Researcher: The binder covers a surface of strands, loops and helices on a pyridoxamine 5'-phosphate oxidase family protein from a Clostridiales bacterium.

The target sequence is: MSKIMKPDELRRHIKNFLSGNRFGSLGTCMNNMPRSSPVQYFLGQDLEIYILSAGGTKFQYIQHNPNVCLLVNTEYTNYTRIEGVQVFGRAVTSEEEPRLLHEAMEFCPDCHTIESLKDTIKVIKIIPEEIIYLNSRETGDRTKQVLTKEHITRQKTQFDRELVFQ

The starting design, a 90-residue minibinder, is: SIRYTKAEAKVVLRRHLEEMARAAQASPTNRGIYEVVGRNVERFRAIFRELSDGEVDEIARRVIARYGLSPRNAARVGSILLLAIIITSD

A model of the two together, with the target as the first chain:
């Protein structure tokens, strides 16, 4: 039986998994019609996700409906032994927020990528709201573990800082 | 919009891959390779509309062999070809 992780531990496992991978499937939806697109992503702060794209129908889908899901999973090598993450969140694109191109440059693993492509490249940013983690590789346990929105962002409370200075 | 026949797409892809191979041999940084992609995004989109993954792979393997790319330079070209496929995907 897999141990249910506390939120901080779960967040670390999710971050490690996403950082160790670079490809996923982006789910979008417009007028009750889903689309699944292959993407390459990288992480920003607070498990936010950046995707580079030269455009396409997924931008129209996101403009219509900003709710998205990014699936990242291991290749299926044993019948029951997989590891995966589903990131549910809202997407914003550089078509609406041009500053996302500069923002993405801060986190992009290869600093030349965005610079070399900037006239032709667009950015999709996913702001996560819920992340589902599954890891059955060691025990076969397929229990999904959920990181809720309140545990995605790591913030010091302002209350704690104010007590120190009062 | 750019449209190719399958035969045209194969010729144009080979030429772009040859540019990428030369860029990889000319510098240890990936800037030149990315610039080939950036200058030709719409041509790559049109190519990938016409060619199967197997046809793309076959042409890439032939260019890698013809230019005698080291394993490292072949990996650099291959990774950035994959990026071109992904960023032009819908």
């Amino acid at each position: 039986m897999s141990k249910i992780m506390k939120p901080d531990e779960l967040r670390r496992h999710i971050k490690n998994f996403l950082s160790g991978n670079r490809f996923g499937s982006l789910g979008t939806c417009m007028n009750n019609m889903p689309r699944s697109s292959p993407v390459q992503y990288f992480l920003g702060q607070d498990l936010e996700i950046y995707i580079l794209s030269a455009g396409g129908t997924k931008f129209q889908y996101i403009q219509h409906n900003p709710n998205v899901c990014l699936l990242v999973n291991t290749e299926y090598t044993n019948y029951t032994r997989i590891e995966g993450v589903q990131v549910f969140g809202r997407a914003v694109t550089s078509e609406e927020e041009p500053r996302l191109l500069h923002e993405a440059m801060e986190f992009c693993p290869d600093c030349h990528t965005i610079e070399s492509l900037k006239d032709t490249i667009k950015v999709i940013k996913i702001i996560p709201e819920e992340i589902i983690y599954l890891n059955s590789r060691e025990t076969g346990d397929r229990t999904k573990q959920v990181l809720t929105k309140e545990h995605i962002t790591r913030q010091k409370t302002q209350f704690d800082r104010e007590l120190v200075f009062q | 919009s750019i449209r190719y026949t399958k035969a045209e797409a194969k010729v144009v892809l080979r030429r772009h891959l040859e540019e990428m191979a030369r860029a990889a041999q000319a510098s240890p940084t990936n800037r030149g390779i990315y610039e080939v992609v950036g200058r030709n995004v719409e041509r790559f989109r049109a190519i990938f509309r016409e060619l199967s993954d197997g046809e793309v792979d076959e042409i890439a393997r032939r260019v890698i062999a013809r230019y005698g790319l080291s394993p490292r330079n072949a990996a650099r070209v291959g990774s950035i070809l994959l990026l071109a496929i992904i960023i032009t995907s819908d």

How do they meet?

Modeller: Every structure and binding outcome here is a computed prediction, not a measurement. The binder's helix 2 lies along the target's helix from H112 to L117, while its helix 4 rests on strand residues including the target's F23, P38 and L52. Its terminal D90 forms a salt bridge with target R35 and hydrogen bonds with target T57 and K58.

Researcher: Could the first step, R45->Y with D90->L, boost binding?

Modeller: No, predicted binding drops sharply, and no reliable pose emerges. Binder R45 hydrogen bonds to the backbone of target A54, and leucine cannot reproduce the polar side-chain contacts of D90. Either substitution could be responsible. The starting design stays.

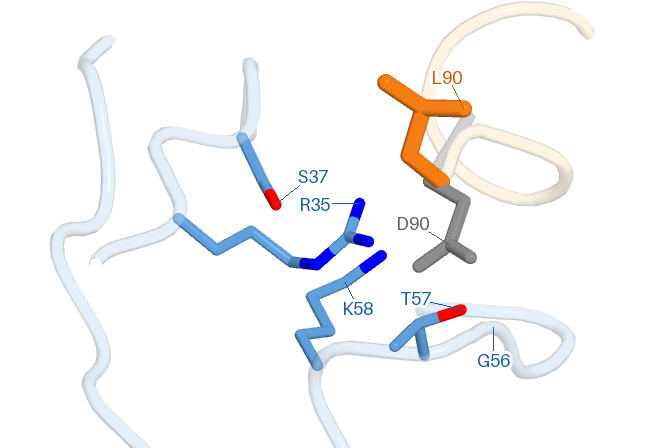
D90->L is shown with the old side chain gray, the new one orange, and target R35, S37, G56, T57 and K58 blue. Dashes in these pictures mark polar contacts in a single prediction; only those that persist from model to model count as bonds in the text.

Researcher: Do L82->I, L83->I, I86->Q and D90->N render the binder less effective?

Modeller: Yes, far less in the prediction, which cannot place it with confidence. In the starting design, which we keep, L82 sits against target F23, and I86 against target P38, V39 and Q40. Polar glutamine may suit that largely nonpolar patch poorly, though its effect is not isolated.

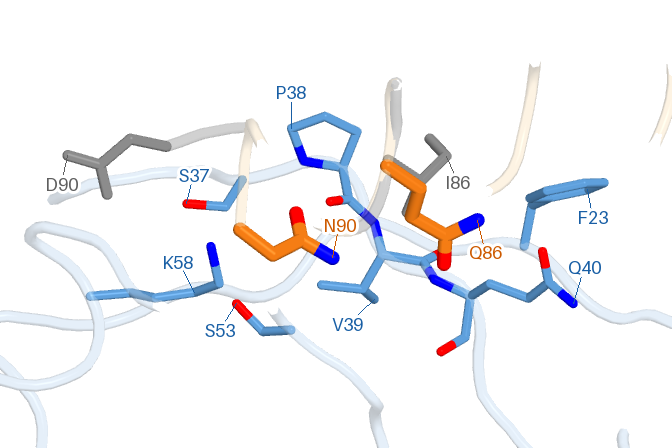
D90->N and I86->Q are laid onto the earlier design's pose, near target F23, P38, V39 and K58.

Researcher: Do N30->E and D90->Y tighten or loosen the modelled complex?

Modeller: They loosen it greatly, leaving no dependable pose, and are dropped. Binder N30 only grazes target D110, but glutamate there could bring like charges together. Tyrosine also removes the charge that pairs with target R35.

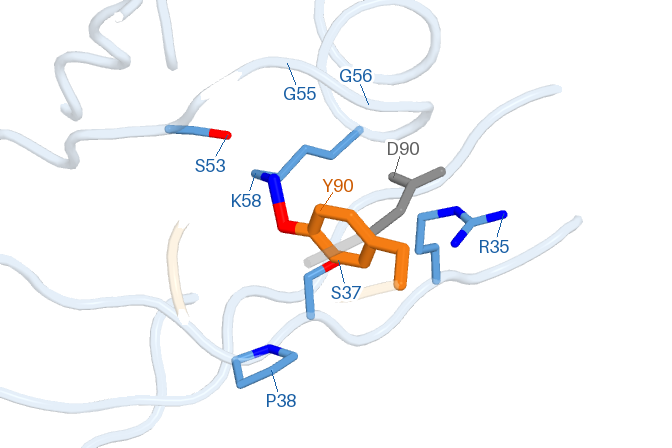
D90->Y appears with target R35, S37, G56 and K58.

Researcher: What happens to affinity with R31->H, I87->W, S89->Y and D90->Y?

Modeller: Predicted affinity falls steeply and the placement is uncertain, so the starting design stands. Its R31 forms a salt bridge with target E115, and its I87 nestles against target L52, S53, A54 and I121. Losing salt bridges while crowding the binder's end with rings is a plausible cause.

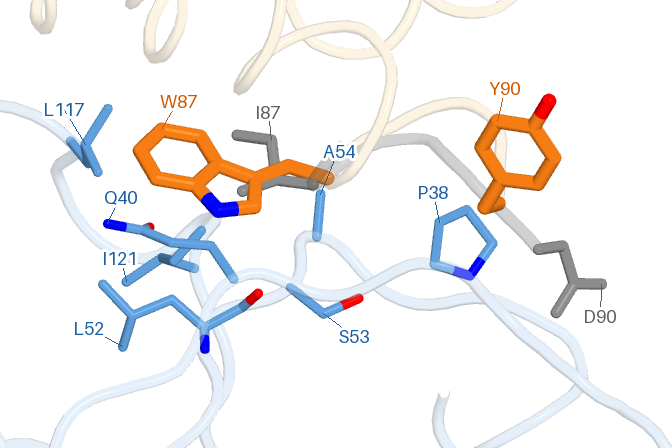
I87->W and D90->Y appear with target P38, L52, A54 and I121.

Researcher: Would V41->I with L83->F make binding worse or better?

Modeller: Better, by prediction, and this becomes the best design so far. Binder L83 hardly reaches the target, whereas F83 packs against target L52, T113 and L117. Binder I41 keeps the contact with target T120 and adds A54. The larger nonpolar side chains probably fill spare room, outweighing some contacts lost by binder Y34 and I87.

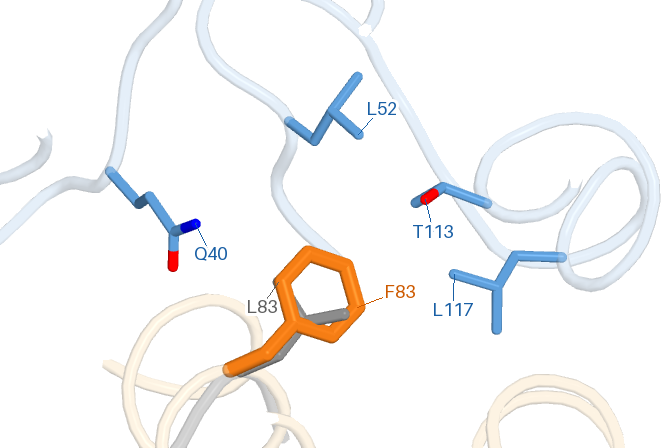
L83->F is shown among target Q40, L52, T113 and L117.

Researcher: Is the variant with Y34->V and F83->L a stronger binder than the best design so far?

Modeller: No, it is predicted to be weaker and is set aside. Binder Y34 lies against target D110, H112 and T113, while valine touches target S116 and L117 instead. Leucine gives up the packing of F83, and binder V37 loses target L117. The smaller side chains seem to cover this helix less well.

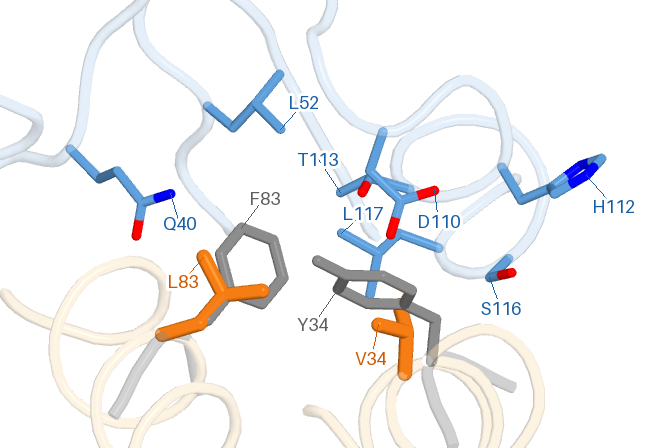
Y34->V and F83->L appear with target L52, H112, T113, S116 and L117.

Researcher: Could V37->A with I87->Q boost binding?

Modeller: No, expected binding is much reduced, with no trustworthy pose, so neither is kept. Binder V37 leans on target L117, and binder I87 on target S53 and I121. Shortening one and making the other polar probably weakens nonpolar packing from both helices.

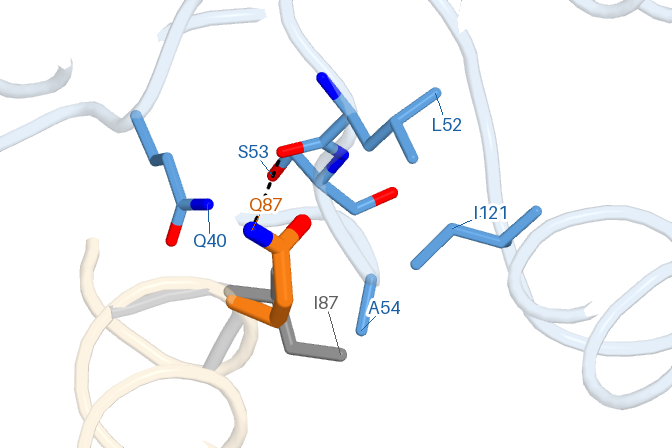
I87->Q is shown beside target L52, S53, A54 and I121.

Researcher: Do T29->S, E50->R, Y67->N and S89->F make the binder less effective?

Modeller: Yes, much less in the model, and they are discarded. The first three positions have little or no target contact, and F89 keeps serine's contacts with target P38 and K58. Yet the pose shifts, and helix 2 loses contacts with target D110 and S116. The local contacts do not explain that shift.

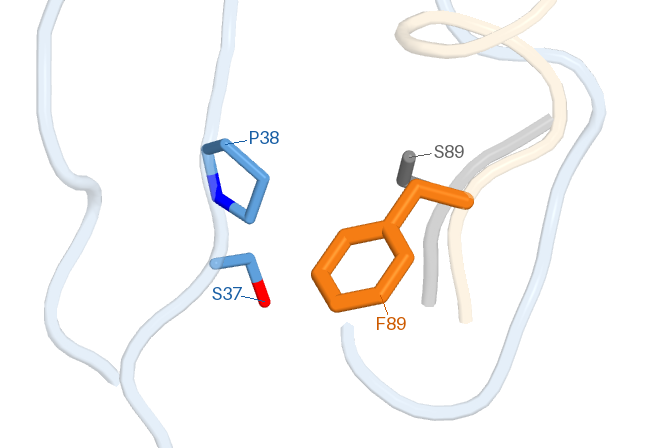
S89->F appears next to target S37 and P38.

Researcher: In the model, do F83->L and D90->N tighten or loosen the complex?

Modeller: They loosen it, so F83 and D90 stay. Leucine again only brushes the surface that the ring covers. Asparagine still touches target T57 but loses aspartate's hydrogen bonds to it. Either loss could matter.

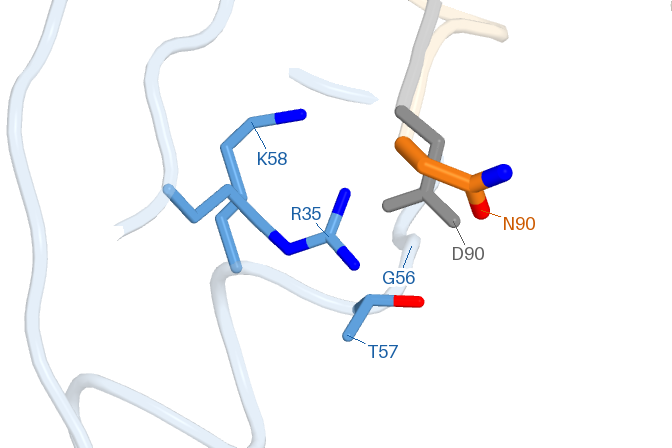
D90->N is shown with target R35, G56, T57 and K58.

Researcher: What happens to affinity when I87->Y and D90->P are introduced?

Modeller: Predicted affinity rises, and both are carried forward. Y87 keeps isoleucine's contacts, adds packing against target L52, A54 and L117, and hydrogen bonds to target T120 and the backbone of I121. A ring with a polar tip appears to suit this mixed site. Binder P90 bonds through its backbone to that of target T57 and K58, so an acid there is dispensable, at least alongside Y87.

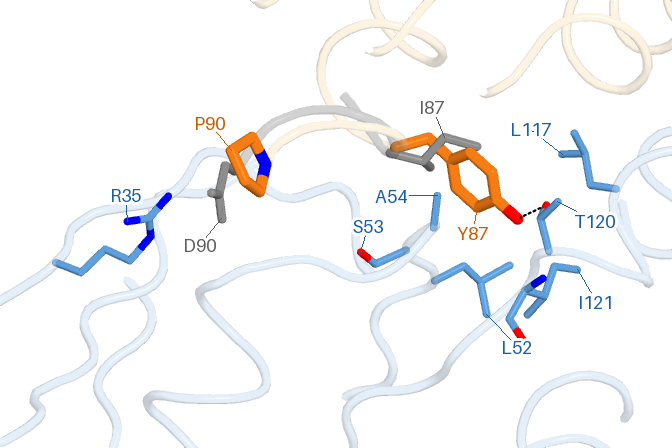
I87->Y and D90->P appear with target R35, L52, A54, L117, T120 and I121.

Researcher: Would Y34->L with L82->V make this binder worse or better?

Modeller: Far worse, the prediction says, with no credible pose, so both are rejected. Binder Y34 now packs against target T113 and I114, and binder L82 against target F23. Trimming both may remove too much support.

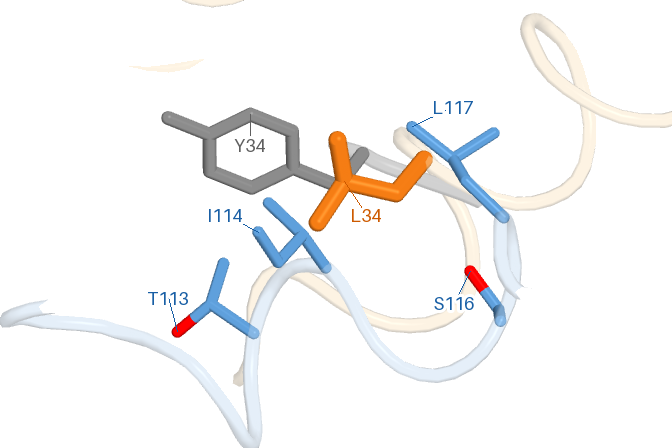
Y34->L is shown near target T113, I114, S116 and L117.

Researcher: Is the variant with G38->R, R45->W, S79->R and I86->L stronger than the best design so far?

Modeller: No, its computed binding is weaker, and it is not kept. Binder R38 gains packing and a salt bridge with target D119, binder L86 covers much the same patch as isoleucine, and R79 makes no lasting contact. W45 trades the hydrogen bond to target A54 for packing along A54 to G56. That trade may be costly, but the contacts, mostly gains, do not readily explain the result.

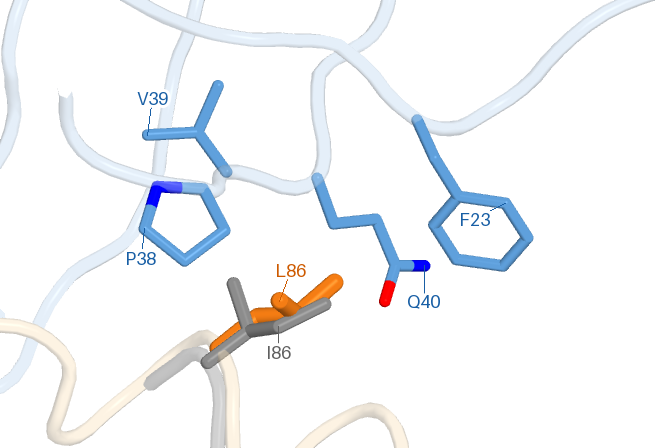
I86->L appears against target F23, P38, V39 and Q40.

Researcher: Do R31->F, V37->I, I41->V and R45->I leave the binder less effective?

Modeller: Yes, predicted binding is far poorer and the pose is unresolved, so none is adopted. The binder's arginines hydrogen bond to the target's backbone at H112 and A54. Nonpolar side chains cannot do that, which may matter more than the small size changes at binder positions 37 and 41.

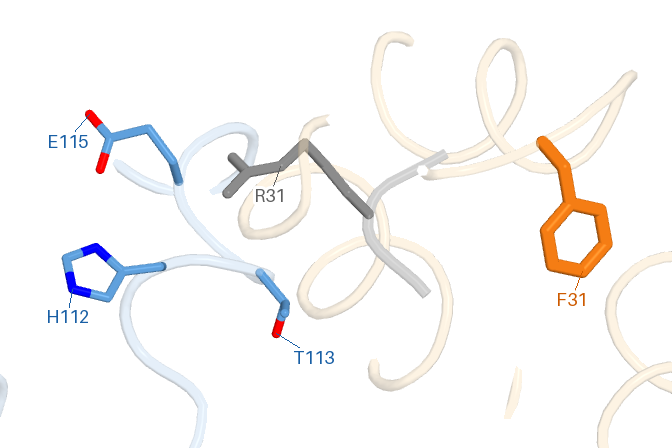
R31->F is laid onto the earlier design's pose, beside target H112, T113 and E115.

Researcher: Do F83->L, I86->F, Y87->F and P90->H tighten or loosen the modelled complex?

Modeller: They loosen it considerably, and the best design so far stands. Binder F86 and H90 preserve their predecessors' contacts. F87 keeps the ring's packing but lacks the hydroxyl that bonds to target T120 and I121, and binder L83 only skims target L117. Those losses are the likeliest causes, though this step cannot separate them.

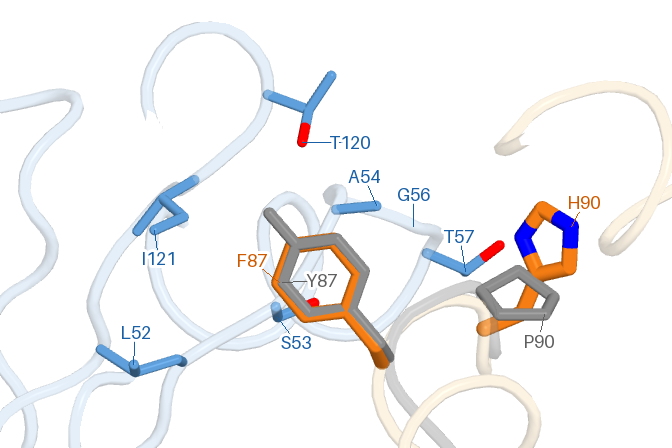
Y87->F and P90->H appear with target L52, A54, T57, T120 and I121.

Researcher: What happens to affinity with Y34->M, E35->L, E58->R and L82->Y?

Modeller: Predicted affinity rises, and all four are kept. Where binder Y34 packs against target T113 and I114, flexible M34 lies across target T113, S116 and L117. Binder L35 and Y82 retain contact with target S116 and F23 respectively, and binder R58 has no stable contact. Binder R31 and V37 also gain packing, so helix 2 may sit more snugly, but no single substitution can take the credit.

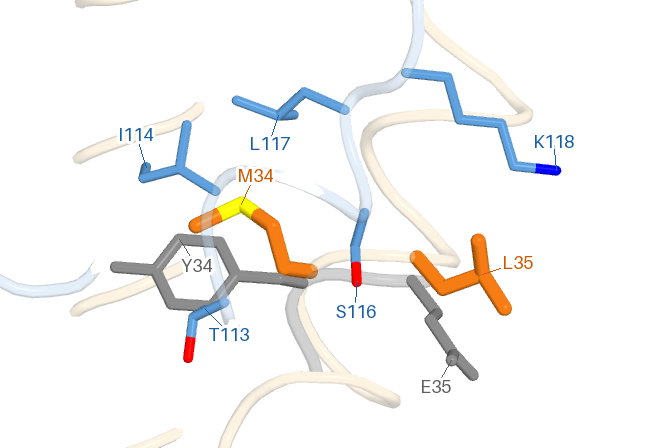
Y34->M and E35->L are shown along target T113, I114, S116, L117 and K118.

Researcher: Which design is best overall?

Modeller: The one from that step, predicted to bind far better than the start. It carries Y34->M, E35->L, V41->I, E58->R, L82->Y, L83->F, I87->Y and D90->P.

Its sequence is: SIRYTKAEAKVVLRRHLEEMARAAQASPTNRGIMLVVGRNIERFRAIFRELSDGEVDRIARRVIARYGLSPRNAARVGSILYFAIIYTSP

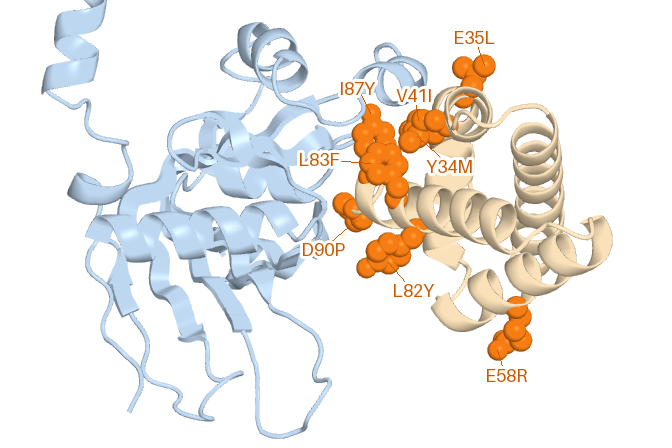
The whole final complex has the target pale blue, the binder pale orange, and side chains that differ from the start as orange spheres.

Researcher: What does this target want from a binder?

Modeller: The substitutions come in groups, so each preference is an inference. On helix 4, the predictions favor phenylalanine at 83 against target L117, and tyrosine at 87, packing near target L52 while bonding to T120. They also favor tyrosine or leucine at 82 and isoleucine at 86, over the target's F23, P38 and V39 patch. Binder positions 89 and 90 hold the target's T57 and K58 through backbone bonds, with serine and proline the favored pair.

On helix 2, they favor nonpolar M34, L35, V37 and I41 along the target's T113 to T120 stretch, flanked by arginines at binder positions 31 and 45 that reach the target's backbone. They disfavor replacing those arginines with nonpolar or aromatic residues, putting glutamine at 86 or 87, and shrinking the rings at 34 or 83 to short branched side chains.